Client: Which surface of the target does the binder cover?

Consultant: The target is a HEPN domain protein from Pseudanabaena, and the binder lies across a mostly helical face that mixes hydrophobic and charged side chains. Any effect on binding described here, like every structure, comes from computational prediction and has not been measured in a laboratory.

Client: The target sequence is: MTDIQKFIALANEEIETAELLVKAGRYRLYLSRSYYAMYYMSQALLLSEDFEASTHRGLFKLLGLHFVKTGKISNDLAKSLASAYDDQQMSDYNIRFEPTKEEALEAIFEAQKFIEFIYPMLDD

The starting design, a 90-residue minibinder, is: MTEEIFRIIEKRGDRPEELDPDDPEAIELRRALNILIQYSDMGLFGDEEFFTPEEEAEVEALEDRDDREAFIALARVALRAVRRNPRRFR

This is the structural model for those sequences.
């Protein structure tokens, strides 16, 4: 299994976990999983063009320079990744963050849209 | 322009301990500042005017101040801008 395929598998696993957490009413934990699904797909995309990022900020900078600025990823899709990362930070590190079911469902929809857009880019 | 205004805000936004962690507004202000950092990292400011002219003037008037009140004012500009431009997905 290639490293690209390993990232895709991790992203799919995170989506499955997020769906289970939403069903269980665990909306805080779901937002963290949703972001990591997008993160792993982003890593797969970067690696498909021989880029590697070891930090979240490094990943954002490489995506910006090589995919957003060039128009390969829309600004709206990039903004959804930024919002997902903010949600993950709030979920993991702010004990007072209590997302609603509606916020959780919107986040999973955005994560799925992000992943569905990137997945066919990896076949080339 | 937008990048210059963001640099002023970012320079002051490196003060998370200046925000009361129990204040609901402070939580939103910190989130707005973090989102702007990610937008800057991904180069998302170059497509549209992100701040209004009034907001740009407000930030520029605060550029030389380094007190808590100025930081909060800058963070409030960031929050208004973030809510206006990308937040309809939340």
């Amino acid at each position: 299994m290639t490293d690209i395929q390993k990232f895709i598998a991790l992203a799919n696993e995170e989506i499955e976990t997020a769906e289970l957490l939403v069903k269980a009413g665990r909306y805080r934990l779901y937002l963290s999983r949703s972001y990591y699904a997008m993160y792993y797909m982003s890593q797969a995309l970067l690696l498909s063009e021989d880029f590697e990022a070891s930090t979240h900020r490094g990943l954002f900078k490489l995506l910006g320079l090589h995919f957003v600025k060039t128009g390969k990823i829309s600004n709206d899709l990039a903004k959804s990744l930024a919002s997902a990362y903010d949600d993950q930070q709030m979920s993991d590190y702010n004990i007072r963050f209590e997302p609603t079911k509606e916020e959780a469902l919107e986040a999973i929809f955005e994560a799925q849209k992000f992943i569905e857009f990137i997945y066919p880019m990896l076949d080339d | 322009m937008t990048e210059e205004i963001f640099r002023i805000i970012e320079k002051r936004g490196d003060r998370p301990e200046e925000l009361d962690p129990d204040d609901p507004e402070a939580i939103e202000l910190r989130r707005a500042l973090n989102i702007l950092i990610q937008y800057s990292d991904m180069g998302l400011f170059g497509d549209e005017e992100f701040f209004t002219p009034e907001e740009e003037a407000e930030v520029e008037a605060l550029e030389d101040r380094d007190d808590r009140e100025a930081f909060i004012a800058l963070a409030r500009v960031a929050l208004r801008a973030v809510r206006r431009n990308p937040r309809r997905f939340r």

The first trial is R31→E + R90→W. The binder's R31, in helix 2, lies against target D86 and M90 and forms salt bridges with D86 and D87. Its terminal R90 also pairs with D87. What happens?

Consultant: The pair is predicted to be tolerated, so the starting design remains the parent, the design that each trial builds on and is compared with. E31 keeps touching M90 but brings a negative charge near D86, and W90 finds no lasting contact. The binder shifts and its R88 pairs with target D87, which may offset the lost bridges.

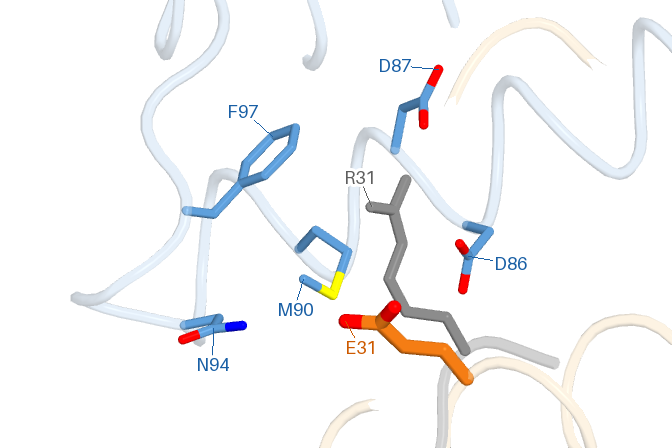
R31→E beside target D86, D87, M90, N94 and F97, with the old side chain in gray, the new one in orange and target residues in blue. The close-ups each come from a single predicted structure, whose polar contacts are dashed; a bond that most other predictions lack is treated as absent in the text.

Client: What about M42→Q + R90→Q? M42, in helix 2, rests on target F60, A78 and A82, while R90 has that bridge to D87.

Consultant: This is predicted to be severely damaging, and the binder can no longer be placed with confidence. A polar amide would suit the hydrophobic patch under M42 poorly. Since R90 was replaceable in the previous trial, M42→Q is the likelier cause, though it is not tested alone.

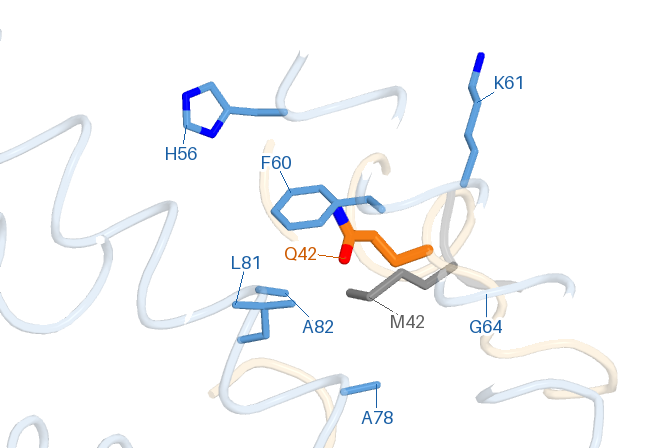
M42→Q laid onto the parent's pose, among target H56, F60, K61, G64, A78, L81 and A82.

Client: Trial 3 is L44→D, in the loop after helix 2, where the leucine touches target N75, A78 and K79.

Consultant: It scores about level with the parent, which stays. In a shifted pose, D44 contacts target K69 and makes a backbone hydrogen bond to N75. This edge of the site apparently accepts a small polar residue in place of a hydrophobic one.

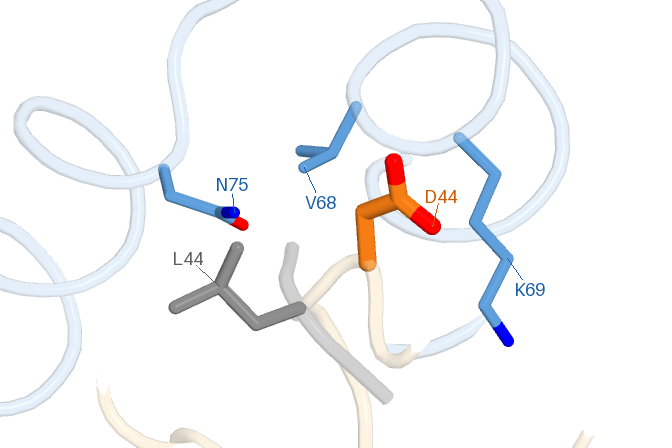
L44→D near target V68, K69 and N75, with the old binder laid onto the new pose.

Client: And R31→Q + F89→M? That replaces the arginine bridging target D86 and D87, and a phenylalanine in the binder's tail with no consistent target contact.

Consultant: The predicted effect is neutral, and neither is kept. The binder moves, with Q31 against target Q89 and M90 and the new methionine just grazing E103. Binder D14 gains a salt bridge to R57 while D22 loses one to R96, so the changes may roughly cancel.

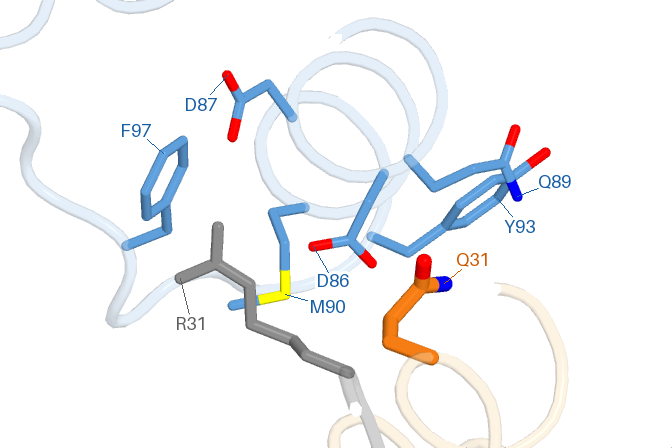
R31→Q with target D86, D87, Q89, M90, Y93 and F97.

Client: Trial 5 is I37→V in helix 2. The isoleucine only brushes target R57.

Consultant: It is predicted to be tolerated, without displacing the parent. V37 sits against R57, and nearby contacts rearrange. Removing a single methyl group from so peripheral a residue seems to matter little.

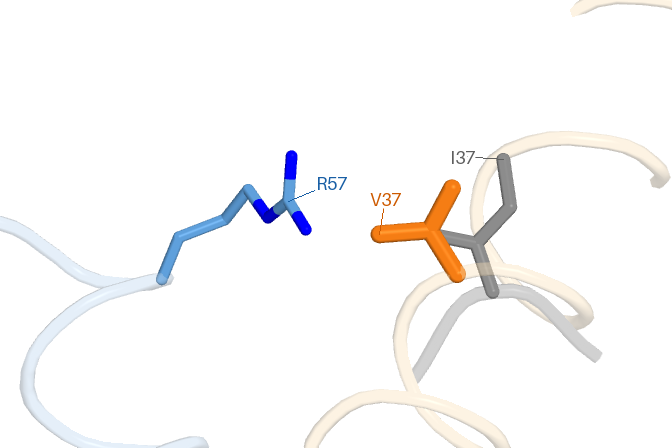
I37→V next to target R57.

Client: What does L44→Y do, in place of the leucine on target N75, A78 and K79?

Consultant: It is predicted to destabilize the complex greatly, and no reliable pose emerges. With no contacts to inspect, the reason is a guess: a rigid aromatic ring may be too large for a spot that takes leucine or aspartate.

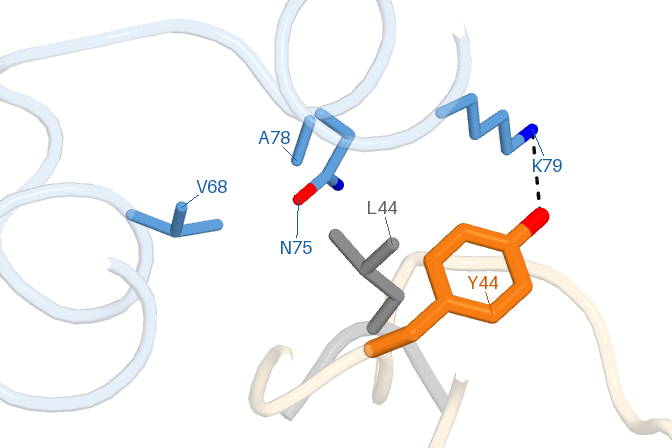
L44→Y with target V68, N75, A78 and K79.

Client: Trial 7 is I37→V + Q38→A, both in helix 2. I37 skims target R57, and Q38 lies against F60 and Y85.

Consultant: The pair is predicted to stabilize the complex and becomes the new parent. V37 touches R57, A38 sits on F60 and A82, and binder N34 now hydrogen bonds to target D86. Because I37→V alone made no difference, the gain probably comes from Q38→A. Alanine favors a helix and may let this one settle onto the hydrophobic patch without having to accommodate a long polar side chain.

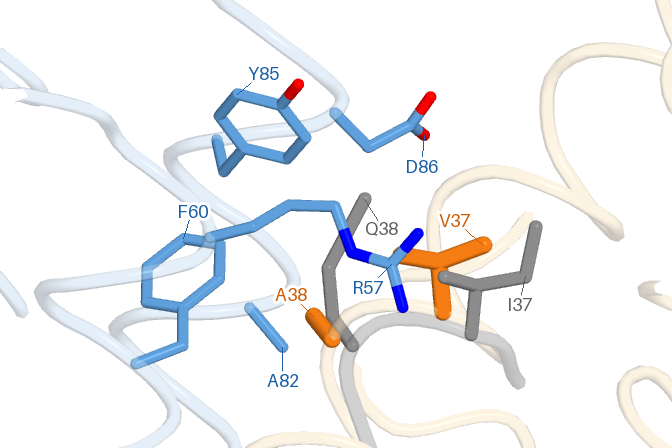
Q38→A and I37→V with target R57, F60, A82, Y85 and D86.

Client: On that parent, how does N34→D + Y39→M fare? N34 has the hydrogen bond to target D86, and Y39, also in helix 2, covers K79 and A82.

Consultant: It scores far below the parent. The pose changes, D34 makes only glancing contact with target Y85 and Q89, and M39 has no stable partner. Aspartate lacks asparagine's hydrogen bond donor and should be repelled by D86, while methionine lacks the tyrosine's broad ring. Either loss, or both, could be responsible.

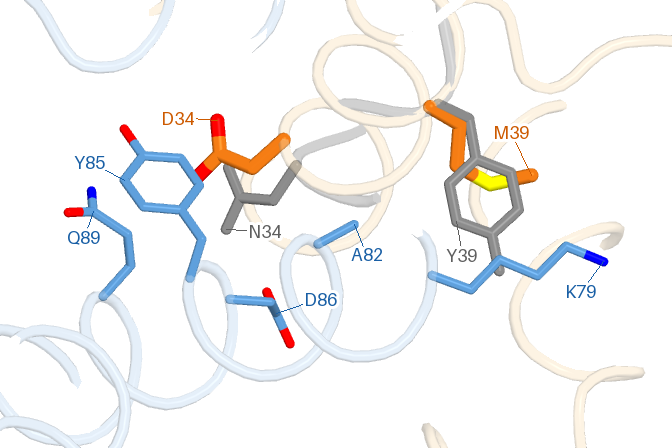
N34→D and Y39→M with target K79, A82, Y85, D86 and Q89.

Client: Trial 9 is R31→Y. The arginine still touches target M90 and bridges D86 and D87.

Consultant: That is predicted to be damaging. Y31 retains only the M90 contact, and binder N34 no longer packs against D86. Lost charge is an incomplete explanation, because glutamate and glutamine were tolerated here, albeit with second mutations and on the earlier parent. The ring may fit less well than a flexible chain, or this parent may depend more on the bridges.

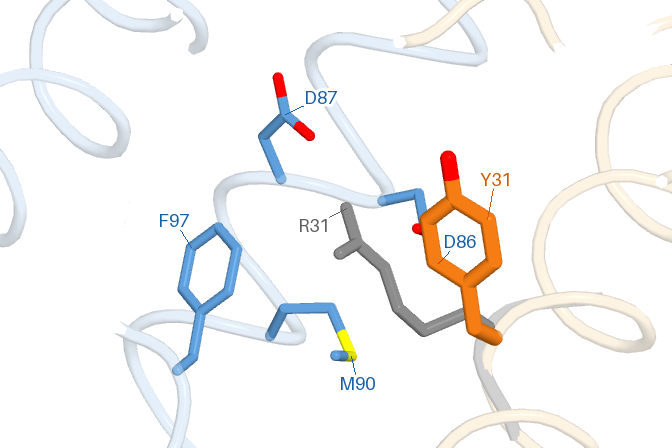
R31→Y with target D86, D87, M90 and F97.

Client: Suppose L44→Y is made on this parent, where the leucine again meets target N75, A78 and K79?

Consultant: It scores far below the parent, once more without a dependable pose. The same result in both backgrounds suggests that the trouble is local, plausibly the bulk of the ring.

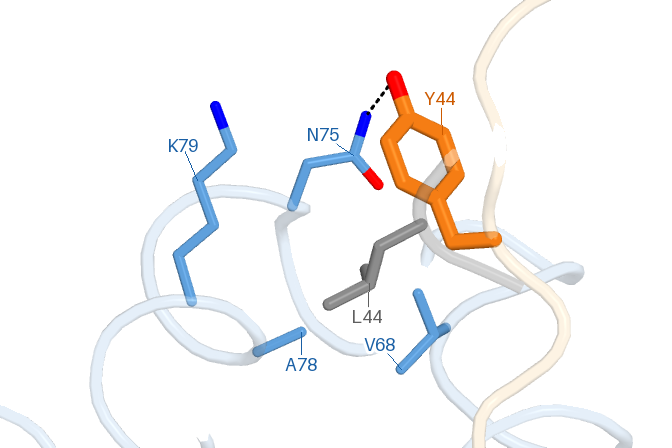
L44→Y on the newer parent, with target V68, N75, A78 and K79.

Client: Trial 11 combines N34→D + L44→Q, replacing the hydrogen bond donor to target D86 and the leucine on N75, A78 and K79.

Consultant: Together they are predicted to destabilize the complex. In a shifted pose, Q44 hydrogen bonds to N75 and touches K79, while D34 leaves D86 and barely reaches Y85, Q89 and Y93. Both trials containing N34→D lose ground, which casts suspicion on an acid facing D86, but neither isolates it.

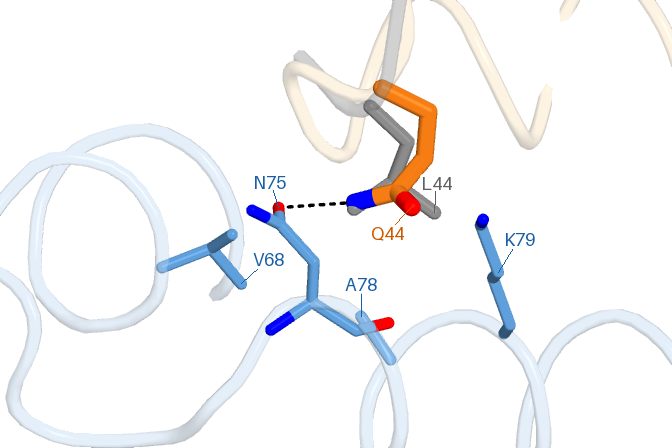
L44→Q with target V68, N75, A78 and K79.

Client: What about E10→R in helix 1, where the glutamate forms a salt bridge with target R57?

Consultant: The variant scores below the parent. R10 places a positive charge close to R57, probably turning an attraction into a repulsion. A new bridge from binder R90 to target E106 evidently does not make up for it.

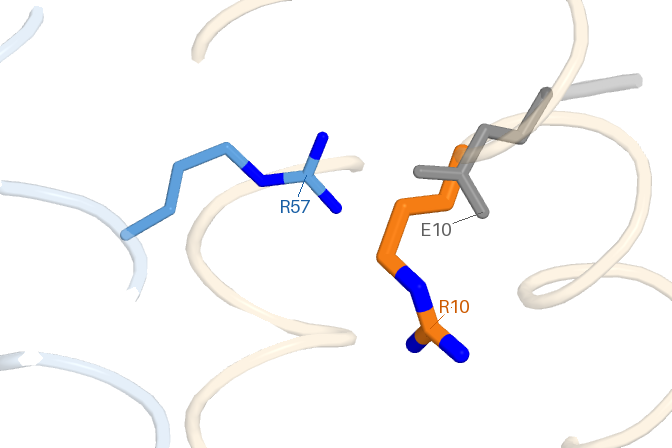
E10→R beside target R57.

Client: Trial 13 is D41→W in helix 2. The aspartate touches target R57, F60 and K61, and has a salt bridge to R57.

Consultant: It is predicted to be highly advantageous and becomes the parent. W41 keeps those neighbors and also reaches target H56 and Y85. The large indole probably fills space that aspartate left open, lying against aromatic rings and the hydrocarbon stems of arginine and lysine. The binder also shifts, bringing its R31 onto target F97 and its E56 into a bridge with K61. The salt bridges from positions 41 and 10 to R57 are gone, so the improved packing appears to outweigh them.

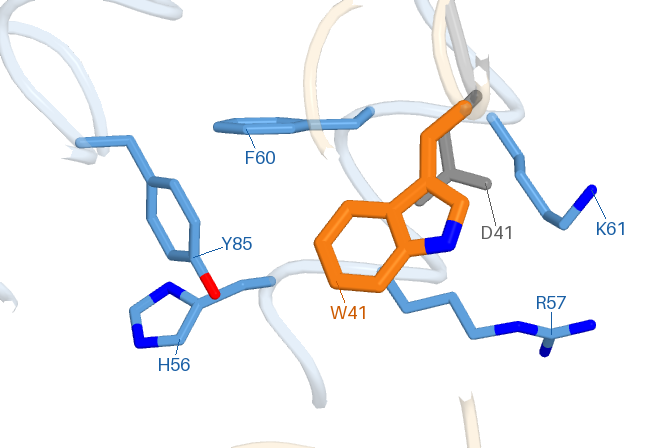
D41→W with target H56, R57, F60, K61 and Y85.

Client: And W41→Q, replacing the tryptophan that spans target H56, R57, F60, K61 and Y85?

Consultant: That is predicted to destabilize the complex sharply, so the tryptophan stays. Q41 still touches R57, F60 and K61, but misses H56 and Y85, and the pose moves. Aspartate and glutamine both fall well short of tryptophan, which suggests that the gain comes from a large aromatic surface, beyond simply removing a charge.

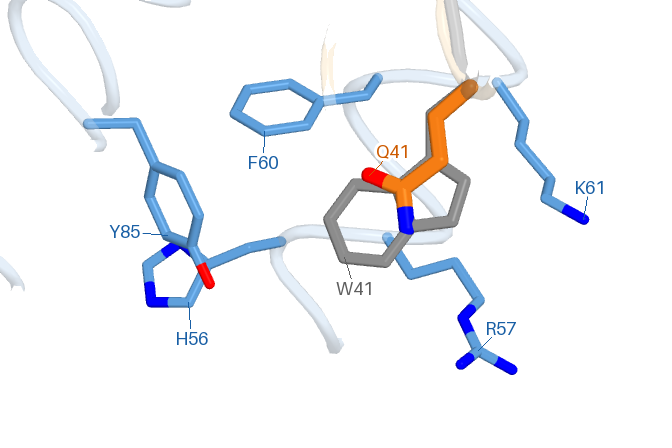
W41→Q with target H56, R57, F60, K61 and Y85.

Client: Trial 15 is V37→I, restoring the original residue. In this parent the valine has no persistent target contact.

Consultant: It is predicted to be tolerated, with no clear gain, so valine is retained. I37 does not engage the target either, consistent with position 37 contributing little to the improvement in trial 7.

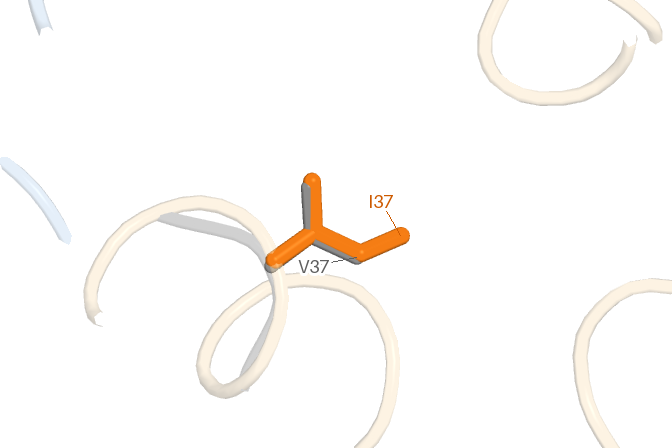
V37→I, with no target residue near enough to be drawn.

Client: What about E56→P in the binder's helix 3? The glutamate forms salt bridges with target R57 and K61.

Consultant: It is predicted to be damaging. P56 makes no lasting contact, and binder E60 loses its own bridge to R57. Proline removes the negative charge and can also distort a helix, and this trial cannot separate those effects.

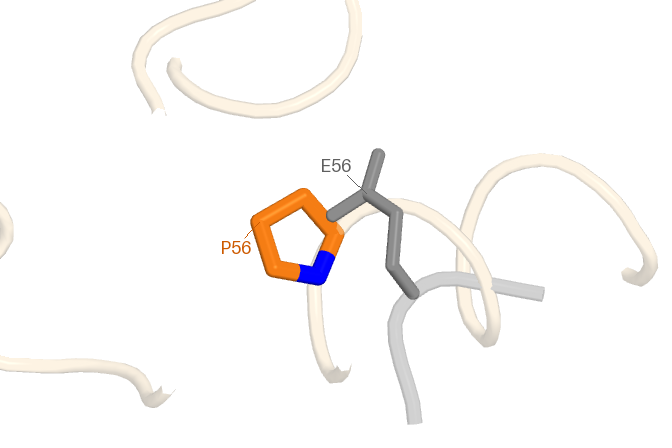
E56→P with the old binder laid onto the new pose and no target residue near enough to be drawn.

Client: Which design comes out best overall?

Consultant: The one from trial 13, carrying I37→V + Q38→A + D41→W. It scores far above the starting design, and its interface is predicted with confidence. Its sequence is: MTEEIFRIIEKRGDRPEELDPDDPEAIELRRALNILVAYSWMGLFGDEEFFTPEEEAEVEALEDRDDREAFIALARVALRAVRRNPRRFR

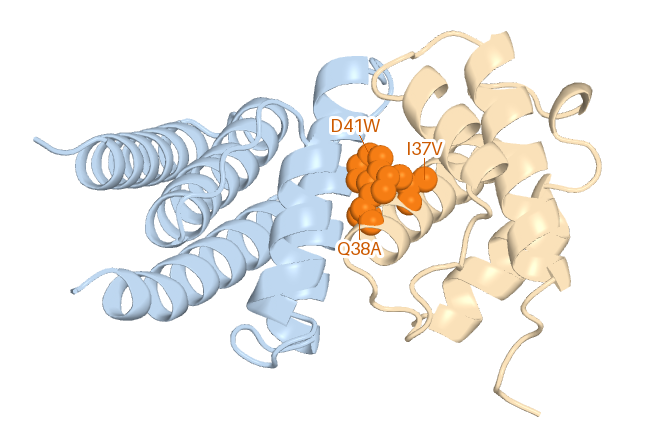
The whole final complex, with the target in pale blue, the binder in pale orange and the side chains that differ from the start as orange spheres.

Client: So what does this target want from a binder?

Consultant: The predictions favor an interface carried by helix 2. The clearest preference is for tryptophan at binder position 41, against target H56, R57, F60, K61 and Y85. Beside it, they favor a small alanine at 38 over F60 and A82. They also support keeping the hydrophobic M42 on that patch, Y39 on K79 and A82, and N34 as a donor to D86, although the evidence for these comes from paired mutations.

Around this core, they favor complementary charge, with acidic binder residues such as E56 facing target R57 and K61, and R31 facing D86 and D87. Position 37 accepts valine or isoleucine, and 44 took leucine or, in the starting design, aspartate. They disfavor tyrosine at 44 or 31, aspartate or glutamine at 41, a positive charge near target R57, proline at binder position 56, and probably a polar residue at 42 or an acid at 34.